# Substitutions in a minibinder against rubrerythrin

The target was bacterial rubrerythrin.

Target sequence: MDMHNQDKQKLVEQYDAFAEKFKAFYLTGKDRGKEAMAHAMEKTREDLTAFGEFSIERGEMMKAYLARDLEQTVSSARAYGETLGDEAKKKLQPSRLKAGALASLAFVLEHTNEALHTLMDKTVEAITYKTGEITSAGSLTCQDCQYKMQLKKTGHVPPCPKCSGTLFHKGY

Starting binder: HLTREDLREILETLKEIAEKYPGNPPAAFYLLHLFMPLVEIVAAEGGEEDAEAAYREEEEFERFLDDLLAQ

All structures were computer models, and the effects on binding were predicted from them rather than measured.

## 1. Pro26Val, Tyr30Val and Leu38Val

In the binder's second helix, Pro26 touched target Asp69 and Ser136, and Leu38 met target Leu105 and Val108. Binder Tyr30 lay among target Thr73, Val74, Leu84, Gly85 and Leu116, hydrogen-bonding to Asn113.

The result was a large predicted loss. Of these partners, Val30 kept only Thr73 and Val74, while Val38 just grazed Val108 and Val26 traded Ser136 for target Leu70. The shortened side chains at 30 and 38 probably left hydrophobic surface uncovered.

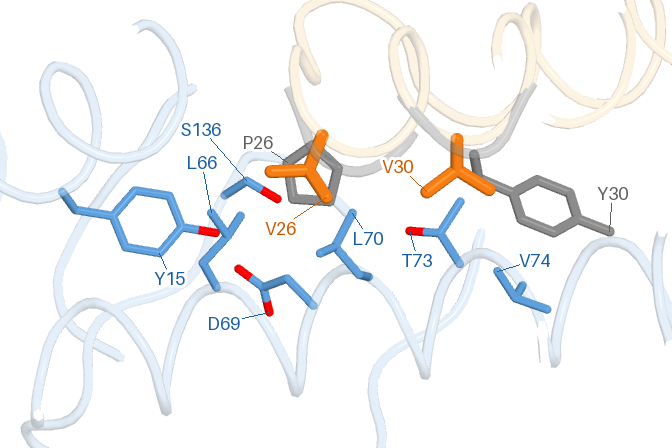
Tyr30Val and Pro26Val, with old side chains gray, new ones orange, and target residues including Asp69, Thr73 and Val74 blue. In every panel, a dashed line is a polar contact in that particular model; some don't hold up in repeat predictions, and the text doesn't count them.

## 2. Leu2Ile, Ile10Glu and Asn24Asp

The binder's loop residue Leu2 touched target Ala101, and its first-helix Ile10 rested on target Leu92 and Leu97. In another binder loop, Asn24 hydrogen-bonded to the backbone of target Ala137.

This variant was predicted to be strongly deleterious, and it could not be placed reliably on the target. Burying glutamate against two leucines was a plausible cause, though it was not tested alone.

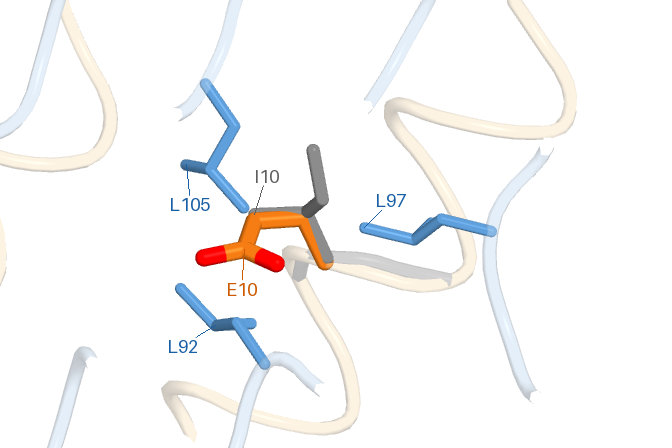
Ile10Glu overlaid on the parent's pose, near target Leu92, Leu97 and Leu105.

## 3. His1Gln and Tyr30Phe

The binder's terminal His1 only brushed target Gly100, Ala101 and Ser104, whereas Tyr30 combined broad packing with its bond to target Asn113.

The predicted effect was negative. Gln1 found no lasting partner. Phe30, lacking the hydroxyl, lost the bond and moved from target Leu84 and Leu116 toward Ala77, Leu109 and Thr112, perhaps a poorer seat for the ring.

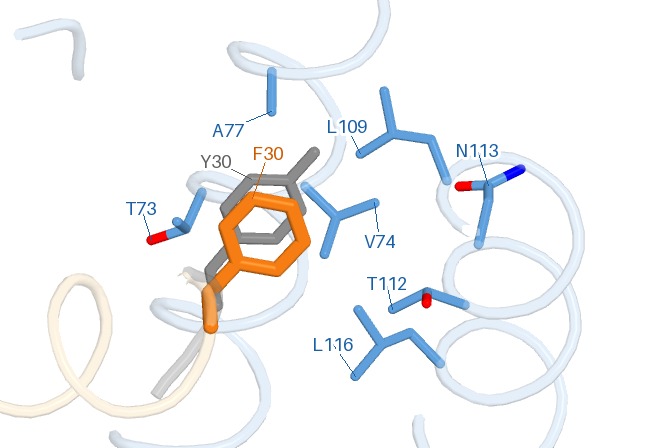
Tyr30Phe among target Thr73, Ala77, Leu109, Thr112 and Asn113.

## 4. Asn24Phe, Leu32Val and Leu34Thr

Binder Asn24 contacted target Ala137. Along the second helix, Leu32 leaned on target Leu27, and Leu34 on target Val108 and Leu109.

A predicted loss followed, and the binder shifted. Phe24 reached target Tyr80 and Tyr172, Val32 met target Arg32, and Thr34 kept only Leu109. The lost loop hydrogen bond may have mattered, but the movement obscured individual effects.

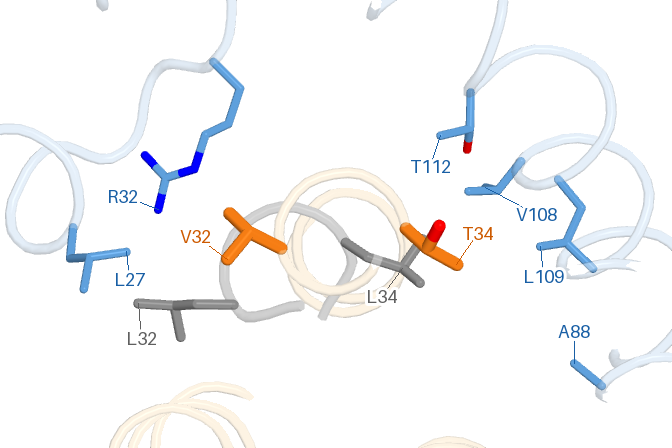
Leu34Thr and Leu32Val beside target Leu27, Arg32, Val108 and Leu109.

## 5. His1Arg and Ile10Phe

Binder His1 sat at the fringe of the interface, while Ile10 fitted against target Leu92 and Leu97.

The pair was predicted to be very damaging. Arg1 remained peripheral, Phe10 hardly reached Leu92, and the first helix lost contacts at Asp6, Ile17 and Lys20. The bulky ring may have kept that helix from settling.

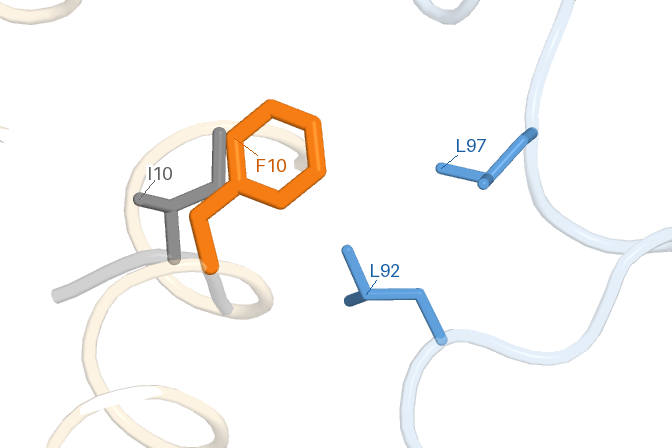
Ile10Phe next to target Leu92 and Leu97.

## 6. Leu2His and Tyr30Asp

Binder Leu2 covered target Ala101, and Tyr30 occupied the site lined by target Val74, Leu84 and Leu116.

The predicted effect was strongly negative, with no dependable binding arrangement. A short, charged aspartate probably could neither fill this largely nonpolar site nor repay the cost of shedding its water.

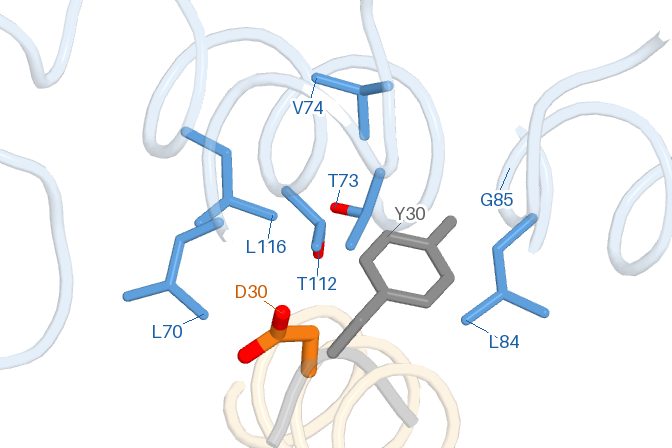
Tyr30Asp overlaid on the parent's pose, amid target Val74, Leu84 and Leu116.

## 7. Tyr30Leu, Glu62Leu and Asp66Leu

Binder Tyr30, the partner of target Asn113, changed along with two third-helix residues. Glu62 touched target Leu27, and Asp66 formed a salt bridge with target Lys23 while lying near the like-charged Glu20.

The combination was predicted to be neutral, so the parent sequence stayed. In a shifted pose, Leu30 met target Tyr80, Gly81 and Leu84, and the other new leucines both met Leu27. Fresh hydrophobic packing may have offset the lost polar bonds.

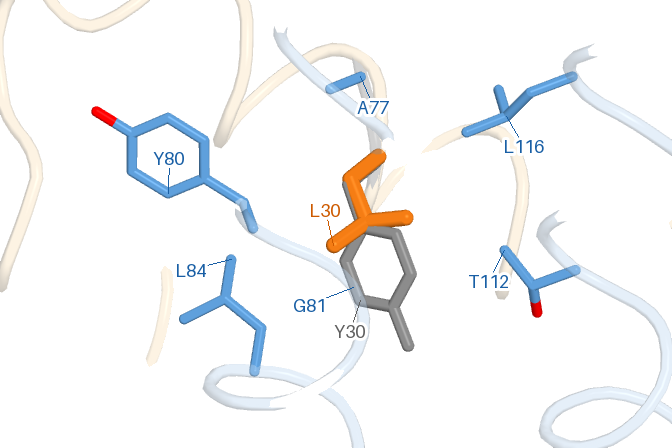
Tyr30Leu near target Tyr80, Gly81 and Leu84, with the old binder overlaid on the new pose.

## 8. Phe29Leu and Leu34Trp

In the binder's second helix, Phe29 nestled among target Phe22, Tyr26, Met37 and Leu70, and Leu34 touched target Val108 and Leu109.

The predicted loss was large. Trp34 spread across target Ala88, Leu92, Leu105, Leu109 and Thr112, but Leu29 touched only target Thr73 and Val74. Losing the ring at 29 or crowding at 34 could each have been responsible.

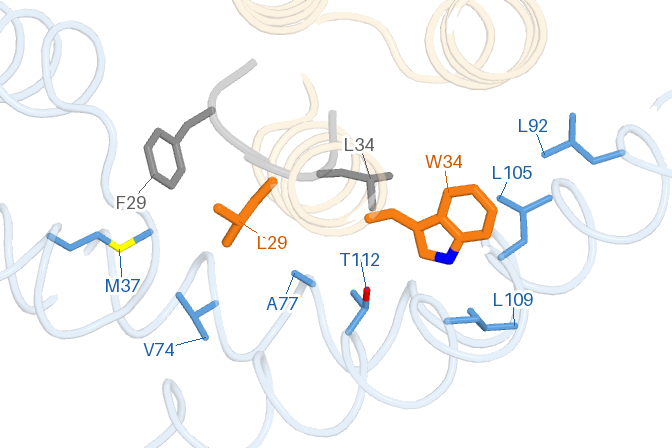
Leu34Trp and Phe29Leu with target Met37, Val74, Leu92 and Leu109.

## 9. Glu5Asp and Leu34Phe

Glu5, in the binder's first helix, had no persistent partner, while Leu34 lay on target Val108 and Leu109.

These substitutions were predicted to be tolerated without benefit and were not kept. Phe34 added target Leu92 and Leu105, while binder Tyr30 lost its bond to Asn113, possibly an even trade.

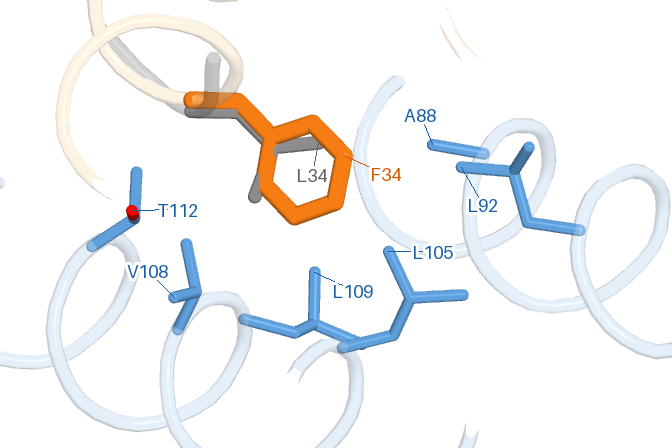
Leu34Phe facing target Leu92, Leu105, Val108 and Leu109.

## 10. Pro26Ala and Glu62Gln

Early in the binder's second helix, Pro26 contacted target Asp69 and Ser136. Binder Glu62 rested on target Leu27.

This variant was predicted to be beneficial and became the parent sequence. Ala26 tucked against target Ser76, Ala77, Tyr80 and Tyr172, binder Asn24 switched its hydrogen bond to Tyr80, and binder Pro25 reached Tyr172. Gln62 still touched Leu27. Alanine's small size probably allowed the new fit, although neither substitution was tested alone.

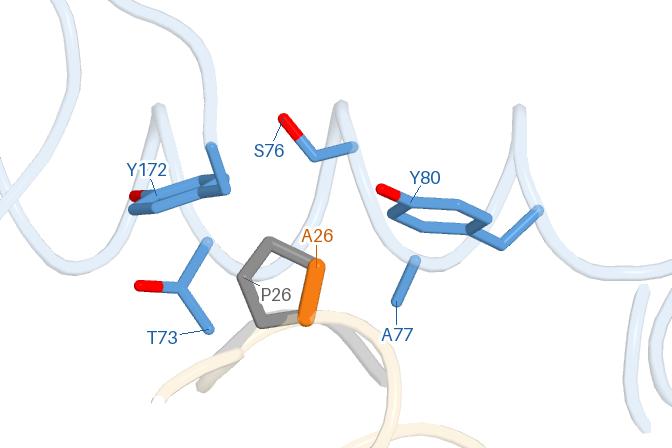
Pro26Ala by target Ser76, Ala77, Tyr80 and Tyr172, with the old binder overlaid on the new pose.

## 11. Glu9Lys and Leu38Glu

The binder's first-helix Glu9 formed a salt bridge with target Arg96, and its Leu38 covered target Ser104, Leu105 and Val108.

The pair was predicted to be highly deleterious, and no convincing pose emerged. Lysine would likely repel Arg96, while glutamate would bring charge onto a hydrophobic patch.

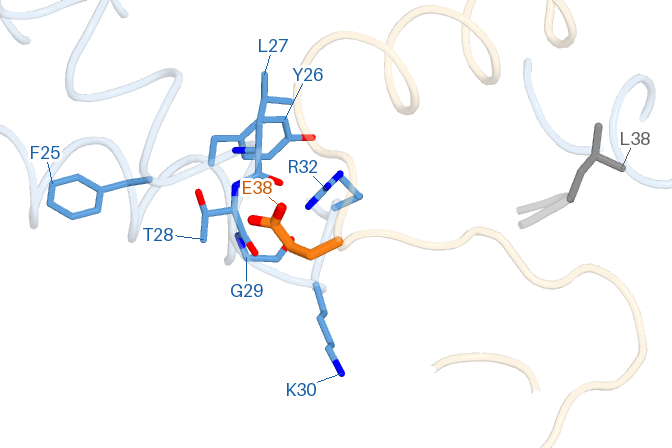
Leu38Glu overlaid on the parent's pose, with target Tyr26, Leu27 and Arg32 drawn.

## 12. Ala26His, Leu34Asn and Met36Glu

Along the binder's second helix, Ala26 sat against target Tyr80 and Tyr172, Leu34 against target Val108 and Leu109, and Met36 against target Arg32.

A large predicted loss resulted, leaving the binder's placement uncertain. Histidine may have been too big for alanine's niche, and asparagine too polar for leucine's.

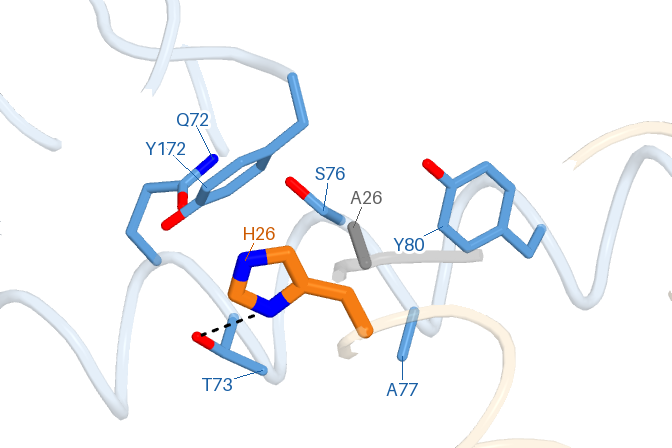
Ala26His with target Ser76, Ala77, Tyr80 and Tyr172.

## 13. Leu14Phe, Asn24Ser and Asp66Phe

Leu14, in the binder's first helix, skimmed target Ala88. Binder Asn24 hydrogen-bonded to target Tyr80, and Asp66 paired with target Lys23.

The predicted effect was sharply negative. Phe14 only brushed target Ala88 and Leu105, Ser24 lost Tyr80, and Phe66 touched Lys23 without a charge to pair with it. Giving up both polar interactions was the likely cost.

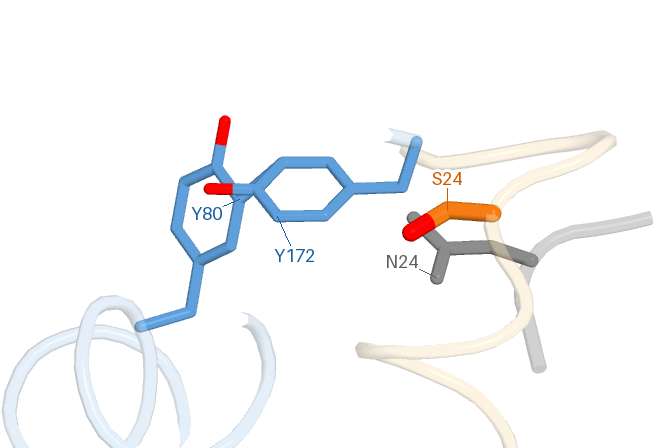
Asn24Ser near target Tyr80 and Tyr172.

## 14. Thr13Val, Leu14Phe and Leu34Ala

The binder's first-helix Thr13 touched target Lys91 and Leu92 and hydrogen-bonded to Arg96. Its neighbor Leu14 scarcely reached target Ala88, and binder Leu34 met target Val108 and Leu109.

Together they gave a predicted gain, and all three entered the parent sequence. Val13 kept the packing without the bond, Phe14 settled onto target Ala88 and Leu105, and Ala34 touched target Thr112. Since Phe14 had made only glancing contact in variant 13, shrinking residue 34 may have made room for its ring.

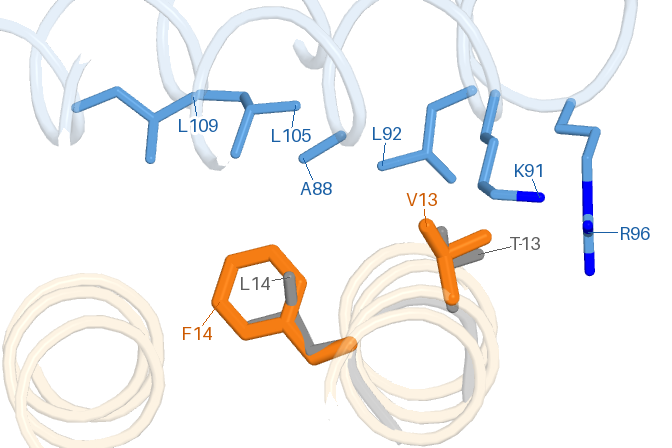
Thr13Val and Leu14Phe beside target Ala88, Lys91, Leu92 and Leu105.

## 15. Phe14Lys, Phe29Leu and Gln62Lys

Binder Phe14 lay on target Ala88 and Leu105, and Phe29 on target Met37, Thr73, Val74 and Leu116. Binder Gln62 grazed target Leu27.

The variant was predicted to be severely damaging. Lys14 had no stable partner, Leu29 touched only target Val74 and Leu119, and Lys62 rested on Leu27. Binder His33 also lost its hydrogen bond to target Tyr26. Removing both rings probably loosened the hydrophobic center of the interface.

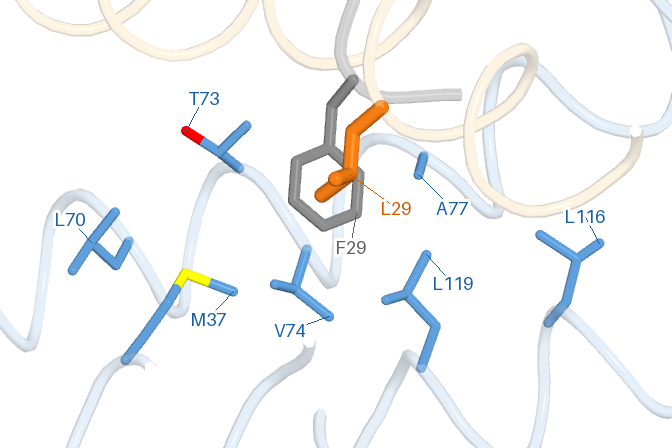
Phe29Leu among target Met37, Val74, Leu116 and Leu119.

## What the predictions favored

Variant 14 was the best design, carrying Thr13Val, Leu14Phe, Pro26Ala, Leu34Ala and Glu62Gln for a large predicted gain over the start.

Final binder: HLTREDLREILEVFKEIAEKYPGNPAAAFYLLHAFMPLVEIVAAEGGEEDAEAAYREEEEFQRFLDDLLAQ

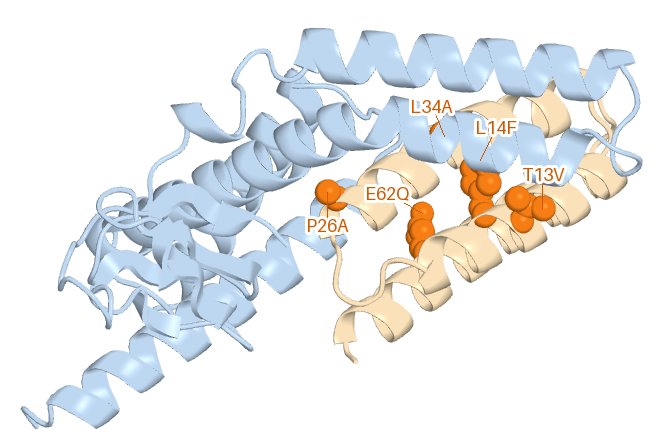
The final complex, with the target pale blue, the binder pale orange and the substituted side chains as orange spheres.

The predictions favored a hydrophobic face spanning the binder's first two helices. Ile10, Val13, Phe14 and Leu38 covered the patch around target Leu92 and Leu105, while Phe29 and Tyr30 filled the region around target Val74, Leu84 and Leu116. Small side chains suited binder position 26 and, alongside Phe14, position 34.

Polar binder residues completed the preferred interface: Glu9 paired with target Arg96, Glu16 with Lys91, Lys20 with Glu87 and Asp66 with Lys23, while Asn24, Tyr30 and His33 hydrogen-bonded to target Tyr80, Asn113 and Tyr26, respectively.

Substitutions always came in groups, so rules for single positions remained inferences. With that caveat, the predictions argued against charge at binder positions 10, 14, 30 and 38, bulky rings at 10 and 26, and trimming Phe29 to leucine.